# Nanobody side chains at the surface of a bacterial SUI1 domain

A binder for the site studied here, on a bacterial SUI1 domain-containing protein, faced a mixed chemical problem. The surface consisted largely of β-strands and loops, with lysines, arginines and acidic residues set among a few aliphatic and aromatic side chains. Covering the nonpolar groups could release ordered water, but any charged group covered along with them would need a partner to replace the water it lost.

Target sequence: MNNSRLVWSSDGGDLRKKRAGGTSTVDESTLQLKVRRLTSGKGRTVIEITGLPRNKSWCKDLASQLKKGLGTGGAYKDDFIEIHGEKLEQVTSMLDDRSLKWKKTGG

Starting nanobody sequence: QVQLQESGGGLVQAGGSLRLSCKASGILADIKSNTWYRQAPGKERELVALIFDDDDTATVDSVKGRFTISRDNVQNTVYLEMNNLKPEDTAVYYCNAYDAVSDRNYWGQGTQVTVSS

Structure prediction before any mutation:
Amino acid sequence: MNNSRLVWSSDGGDLRKKRAGGTSTVDESTLQLKVRRLTSGKGRTVIEITGLPRNKSWCKDLASQLKKGLGTGGAYKDDFIEIHGEKLEQVTSMLDDRSLKWKKTGG
Amino acid sequence: QVQLQESGGGLVQAGGSLRLSCKASGILADIKSNTWYRQAPGKERELVALIFDDDDTATVDSVKGRFTISRDNVQNTVYLEMNNLKPEDTAVYYCNAYDAVSDRNYWGQGTQVTVSS
């Protein structure tokens, strides 16, 4: 089962919520996420993920998984996910672990 | 609950300047960041700049040096100062407020910026 981590996610453990939220309607094989590193004026790093599908529940689940797996702050903002911290390699490793295609952009 | 209203858009010649405003009202104590997005016709919405609750900012490379995000906490307004505007900056600009306590985003309705050559 290619989404078992989503199914047993610790963010609520509710499999019905994830299925009802439309995660099953996203064809992940069609995605190419775009990952960008931004640096703030005070040296804070923000990792921006775009190229997200139009499925808010799927995107929120990904954002939650990343925030929990990295132990860091972040937000889902409809068209992108922010991850706060110097975590580019860890973010891209987690995307690889989910078999999500991605490309580094900008930065 | 937060309400946001953008203003300051319009038509400007290339090389010109505009300042966008995003006035916030409602319960603002838990807002951790504000962001400007933009969306050009036929393109995906993209991040332009963000400001954190300690006034730290980040700006995407395509507008760095030309656009500045700032905030006035007395007037509860976030600004995007846009200088040396180019036709590729033409887009609807949206502001966003993120409440990290409730994990909720609030959006304005957008303001059109059109840069003519």

All structures and binding effects described here were predicted by computation, and none was measured in the laboratory. Residues are numbered sequentially along each chain, without an antibody numbering scheme.

In the starting model, the nanobody's CDR2 met the target segment from S40 to R44, while CDR3 lay against target A75 to K77 and reached K67. Framework residues touched target R36, L38, E48 and F80, among others. Each variant made one change to the best design so far and was compared with it.

## 1. S33N

Changing S33 in CDR1 to asparagine left predicted binding about the same. The serine had only grazed target K77, whereas the longer amide formed a hydrogen bond with it. An exposed lysine is already well hydrated, so the new bond may have done little more than replace one to water. The change was not kept.

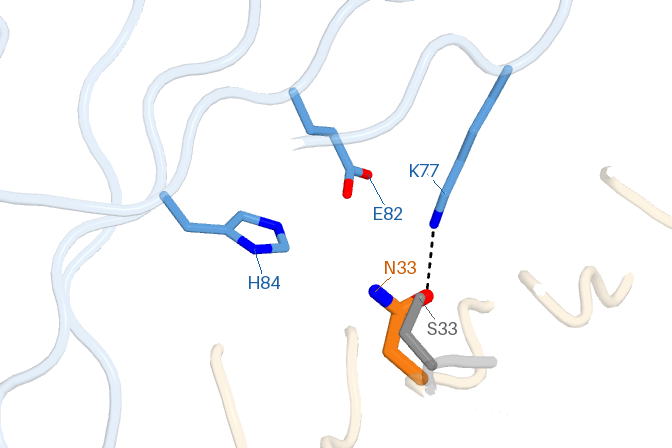
S33N near target K77, E82 and H84, with the old side chain in gray, the new one in orange and target residues in blue. The close-ups each come from a single predicted structure, whose polar contacts are dashed; a bond that most other predictions lack is treated as absent in the text.

## 2. F52L

With leucine in place of F52 in CDR2, the nanobody was predicted to bind more weakly. The phenyl ring had rested against target R44 and V46, and the variant yielded no reliable bound structure for comparison. Leucine is also hydrophobic, but it may have lacked the broad, flat face that suits an arginine neighbor. F52 was retained.

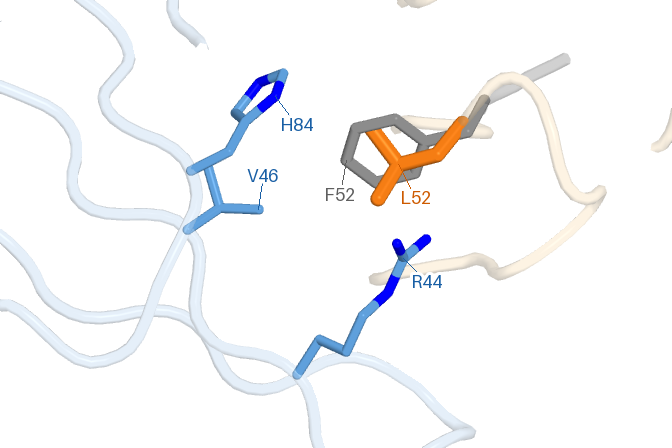
F52L beside target R44, V46 and H84.

## 3. D56A

The CDR2 change D56A weakened predicted binding greatly. The aspartate had formed hydrogen bonds with target S40 and the backbone of G41 and K42, lain against K42, and made a salt bridge with R44. No dependable complex emerged for the variant, but a methyl group can supply neither hydrogen bonds nor charge, which probably accounted for the loss. The aspartate stayed.

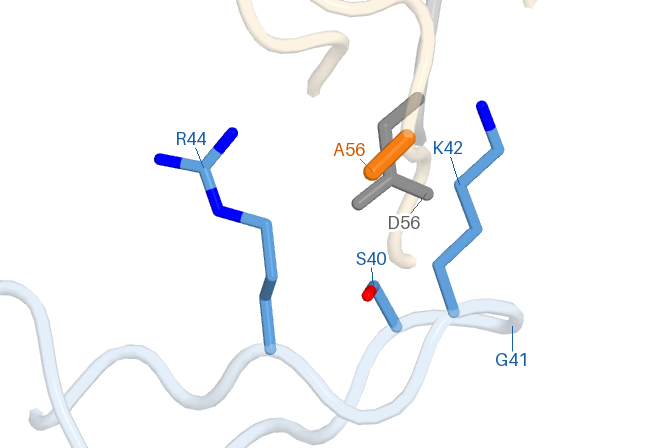
D56A with target S40, G41, K42 and R44.

## 4. D54L

Replacing the nearby CDR2 residue D54 with leucine made no appreciable difference to predicted binding. Its salt bridges with target K42 and R44 disappeared, but its backbone hydrogen bond to K42 survived, and the nanobody's D53 took up a salt bridge with R44. That neighboring acid may have compensated, so a charge that looked important proved replaceable in the model. The change was not adopted.

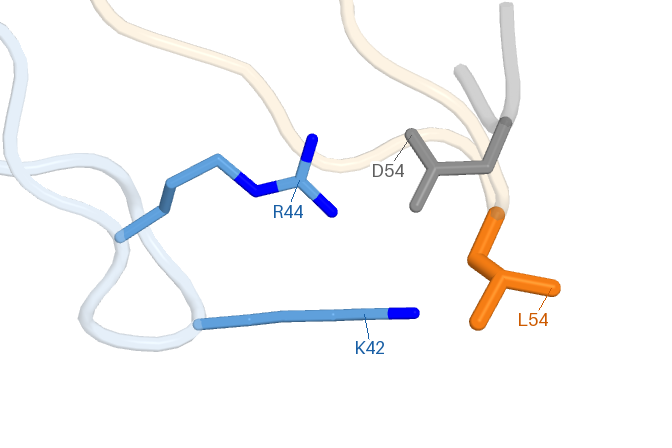
D54L next to target K42 and R44.

## 5. D56Y

A tyrosine at CDR2 position 56 gave a variant predicted to bind far more weakly, and it was discarded. Its placement on the target was too uncertain to assign contacts. Although tyrosine can form hydrogen bonds, its neutral, bulky ring seemed a poor substitute for the compact carboxylate that had engaged target S40, G41, K42 and R44 together.

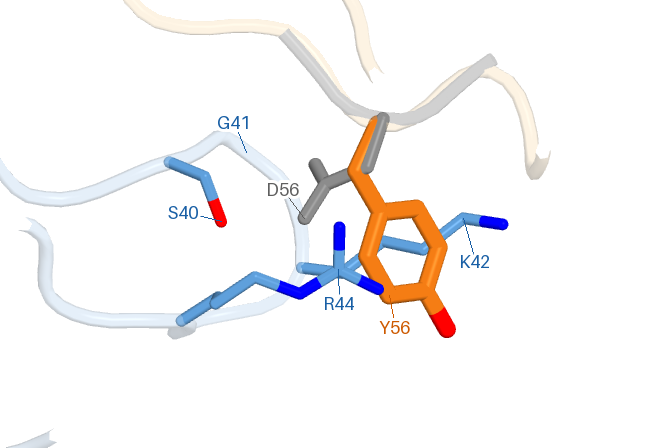
D56Y, laid onto the earlier design's pose, with target S40, G41, K42 and R44.

## 6. A58T

The variant carrying A58T in CDR2 was predicted to bind more weakly. Alanine had sat against target S40, near the nonpolar L38 and V46. With no trustworthy model of the new complex, the cause remained uncertain, although threonine may have introduced a hydroxyl that found no good partner there. The starting sequence remained the best design so far.

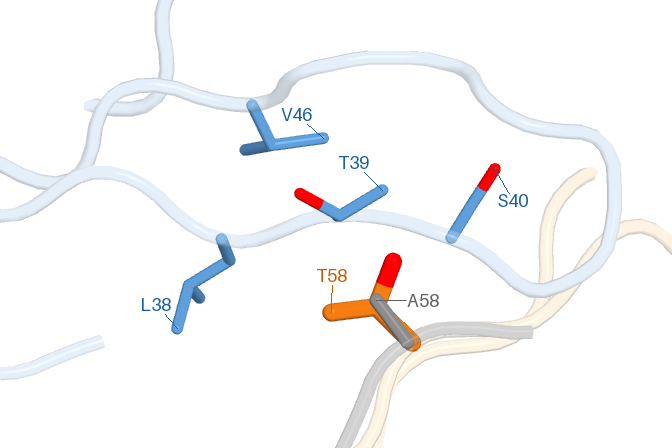
A58T among target L38, T39, S40 and V46.

## 7. Y98W

When Y98 in CDR3 became tryptophan, the nanobody was predicted to bind more tightly. Tyrosine had contacted target A75, and the larger indole spread over G74 and H84 as well. Glycine and alanine leave a strand's surface relatively open, so a wide ring could plausibly lie close and cover more of it. This variant became the best design so far.

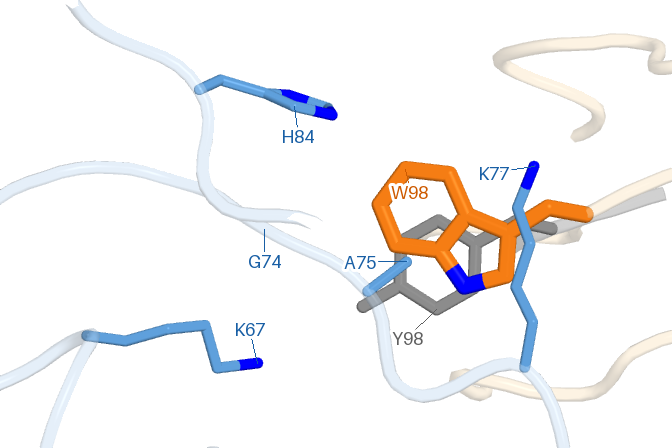
Y98W with target K67, G74, A75, K77 and H84.

## 8. N105T

Tighter binding was also predicted for N105T, a CDR3 change made alongside the retained W98. Asparagine had touched target K77 and formed a hydrogen bond with the backbone of Y76, while threonine kept only the K77 contact. These contacts did not explain the gain, though a compact, partly polar residue may have suited the local backbone and the adjacent lysine. T105 was carried forward.

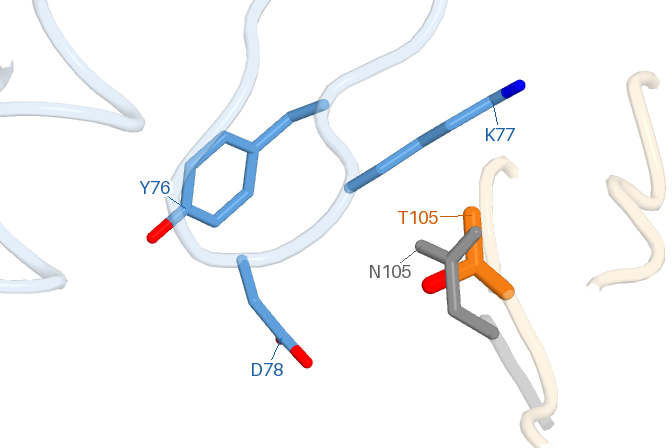
N105T beside target Y76, K77 and D78.

## 9. D56H

Histidine in place of D56 gave much weaker predicted binding and was rejected. The ring touched target R44 but reproduced neither the salt bridge nor the hydrogen bonds to S40, G41 and K42. Elsewhere in CDR2, D54 lost its bonds to target K42, and T57 lost its backbone hydrogen bond with G41. A new hydrogen bond from the nanobody's N96 to target K77 did not make up the difference. Together with the alanine and tyrosine variants, this suggested that D56 held the surrounding loop against the target.

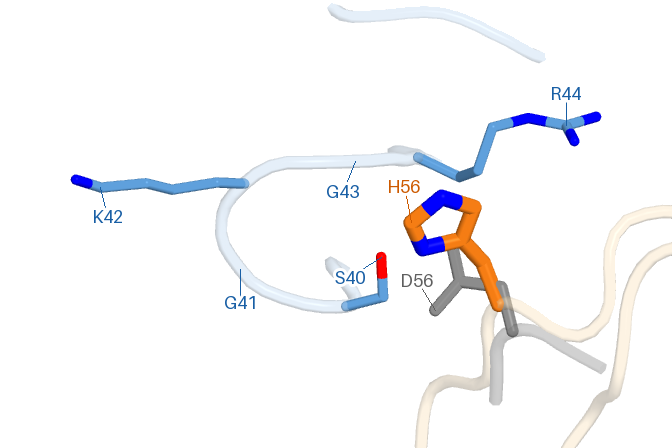
D56H with the target segment S40, G41, K42, G43 and R44.

## 10. F52W

Enlarging F52 in CDR2 to tryptophan left the binding prediction essentially unchanged. In the best design so far, phenylalanine contacted target V46 and H84. The indole instead met S40, R44 and V46, while framework V60 lost contact with target R36. A second aromatic residue was thus tolerated where leucine had not been, but it appeared to exchange contacts without net benefit. Phenylalanine was kept.

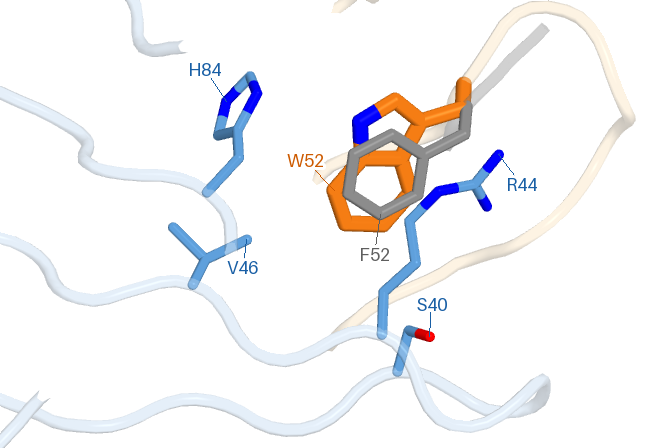
F52W near target S40, R44, V46 and H84.

## 11. T105I

The CDR3 change T105I was predicted to weaken binding. Isoleucine lay against target K77 just as threonine had. In the framework, Y37 gained a hydrogen bond to target E82 and V60 lost its contact with R36, which offered no clear explanation. Since both residues are β-branched, threonine's advantage presumably lay in its smaller size or its hydroxyl. T105 remained in place.

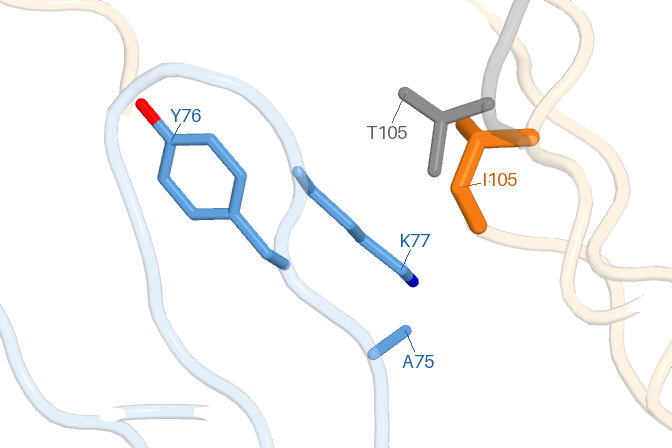
T105I alongside target A75, Y76 and K77.

## 12. A58I

With isoleucine replacing A58 in CDR2, the nanobody was predicted to bind far more tightly. Alanine had reached only target S40, whereas isoleucine also met L38 and V46, probably filling a hydrophobic space between them. Its success suggested that threonine's difficulty here had been polarity rather than branching.

The rest of the interface adjusted as well. The nanobody's L47 withdrew from target L38 and E48, and F52 from V46. In CDR3, W98 gained contact with target K77, while D103 settled against Y76 and formed a hydrogen bond with its backbone. I58 joined W98 and T105 in the best design so far.

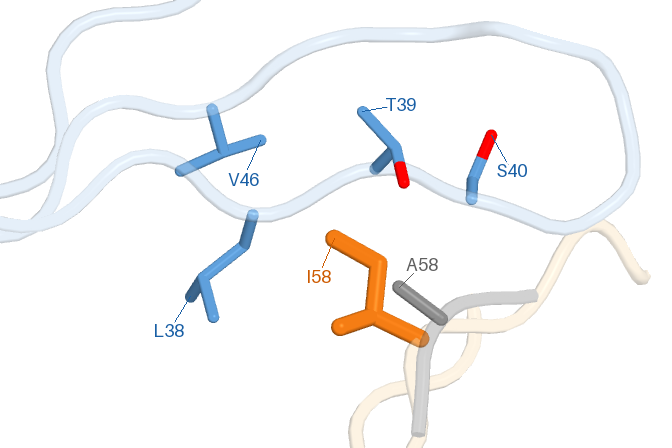
A58I with target L38, T39, S40 and V46.

## 13. I58S

Shortening I58 to serine led to weaker predicted binding. Serine still touched target S40 and added a hydrogen bond to the backbone of T39, but it no longer reached L38 or V46. The nanobody's L47 and F52 regained their earlier contacts with those residues. Neither this nor the new hydrogen bond seemed to be worth as much as the direct hydrophobic contact, and isoleucine was retained.

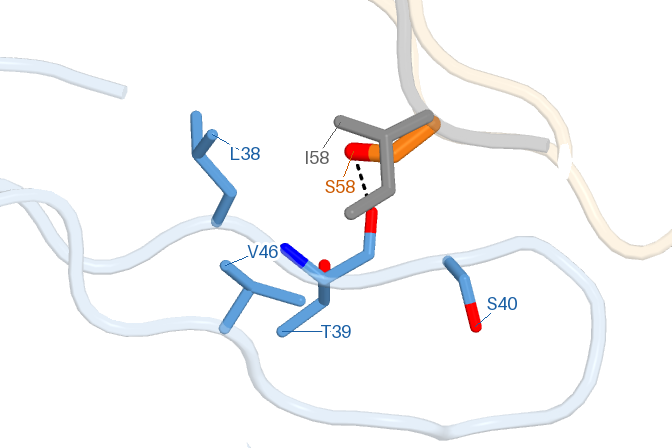
I58S near target L38, T39, S40 and V46.

## 14. S33T

Threonine at CDR1 position 33 was predicted to bind about as well as serine. It brushed target H84 in addition to K77, but both contacts were marginal. Framework W107 gained contact with target K77 as W98 lost it, and the nanobody's D103 disengaged from Y76. As with asparagine, the result suggested a peripheral position with little influence, and S33 was left alone.

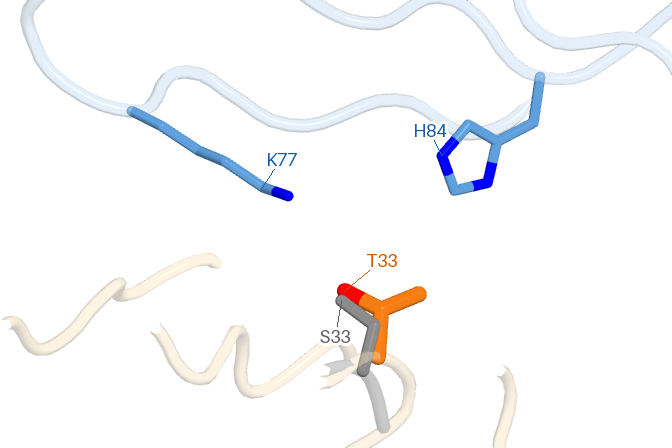
S33T close to target K77 and H84.

## 15. F52W

Repeated with I58 now present, F52W again produced no clear shift in predicted binding. Phenylalanine in this setting contacted only target R44, and tryptophan extended that to S40 and V46. The nanobody's I58 already touched both, which may have left little for the larger ring to add. The change was again set aside.

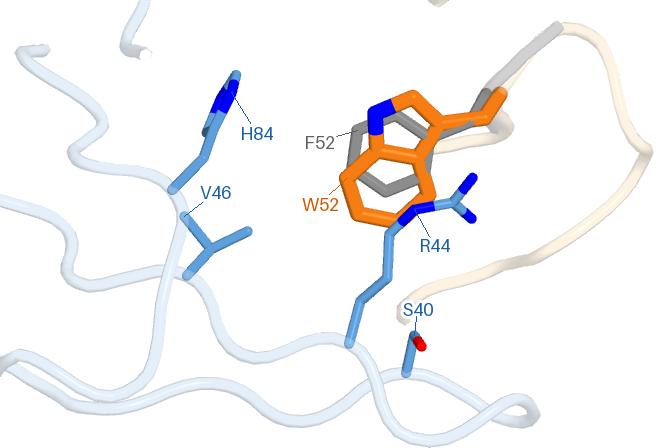
F52W in the design containing I58, with target S40, R44, V46 and H84.

## 16. T57L

Predicted binding was similar after T57 in CDR2 was changed to leucine. Both residues made the same backbone-to-backbone hydrogen bond with target G41, an interaction that needs no particular side chain. The nanobody's D103 lost its close contact with target Y76 without evident cost. T57 was kept.

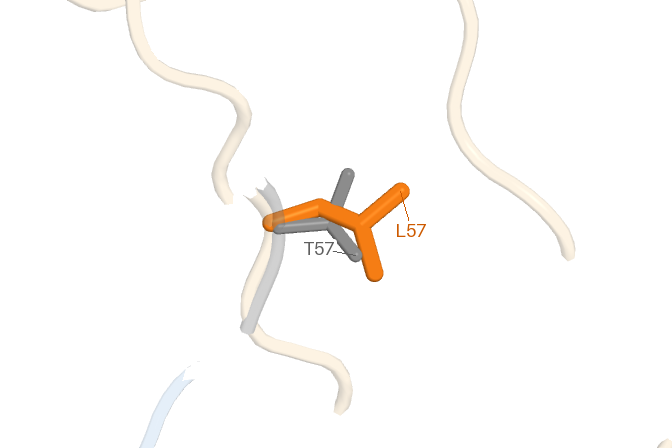
T57L, with no target residue close enough to be drawn.

## 17. D30G

The CDR1 change D30G was neutral for predicted binding. Neither aspartate nor glycine maintained contact with the target, and the nanobody's D103 again eased away from target Y76. Despite the basic residues in the site, an acid this far from them appeared to contribute little. The change was not carried forward.

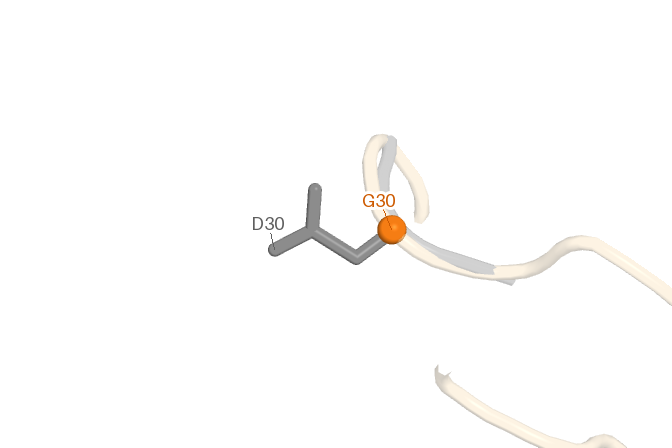
D30G, which had no target residue near enough to show.

## 18. I58E

Glutamate in place of I58 produced a variant predicted to bind much more weakly, and its bound arrangement could not be established with confidence. Isoleucine had contacted target L38, S40 and V46. A carboxylate in that largely nonpolar space would probably have shed water without adequate compensation, even with target R44 nearby. The variant was dropped.

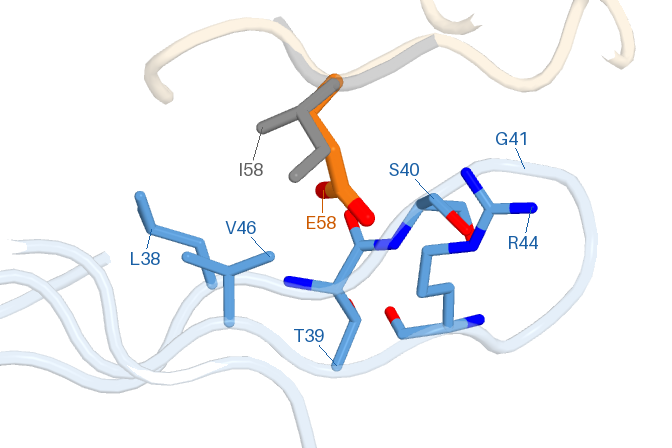
I58E, laid onto the earlier design's pose, with target L38, T39, S40, G41, R44 and V46.

## 19. I58W

Changing I58 to tryptophan caused a large fall in predicted binding. The indole kept contact with target L38 and S40, but reached toward R36 in place of V46. The nanobody's F52 picked up target V46, and N96 and W107 met K77. Meanwhile, D56 lay less closely against target R44, D61 lost contact with G107, and W98 left K77. The ring was probably too large or too flat for the space and shifted its neighbors. Isoleucine stayed.

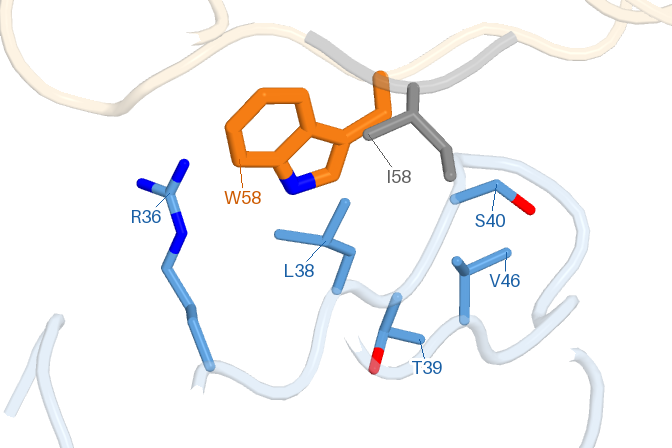
I58W with target R36, L38, T39, S40 and V46.

## The resulting design and the demands of the target

The best design overall was variant 12, which combined A58I, Y98W and N105T. It was predicted to bind far more tightly than the starting nanobody, and its interface was modelled with confidence.

Final nanobody sequence: QVQLQESGGGLVQAGGSLRLSCKASGILADIKSNTWYRQAPGKERELVALIFDDDDTITVDSVKGRFTISRDNVQNTVYLEMNNLKPEDTAVYYCNAWDAVSDRTYWGQGTQVTVSS

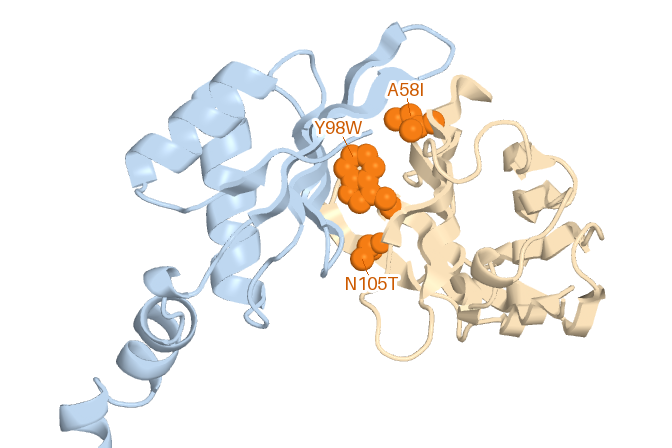
The whole final complex, with the target in pale blue, the nanobody in pale orange and the side chains that differ from the start as orange spheres.

In CDR2, the predictions favored aspartate at position 56 to engage the target's S40 to R44 segment, a medium-sized aliphatic residue at 58 to meet L38 and V46, and an aromatic ring at 52 beside R44. In CDR3, they favored tryptophan at 98 over target G74, A75 and H84, and a small, partly polar threonine at 105 against K77. The nanobody's T35, Y37, R45, D61, D103 and W107 also contacted the target, but were never varied, so their importance remained untested.

The predictions argued against replacing D56, putting a polar, charged or very bulky residue at 58, or using leucine at 52 or isoleucine at 105. The changes tried at positions 30, 33, 54 and 57 made little difference. Overall, they favored a precisely placed carboxylate at the target's basic loop and nonpolar side chains sized to fit the neighboring strands.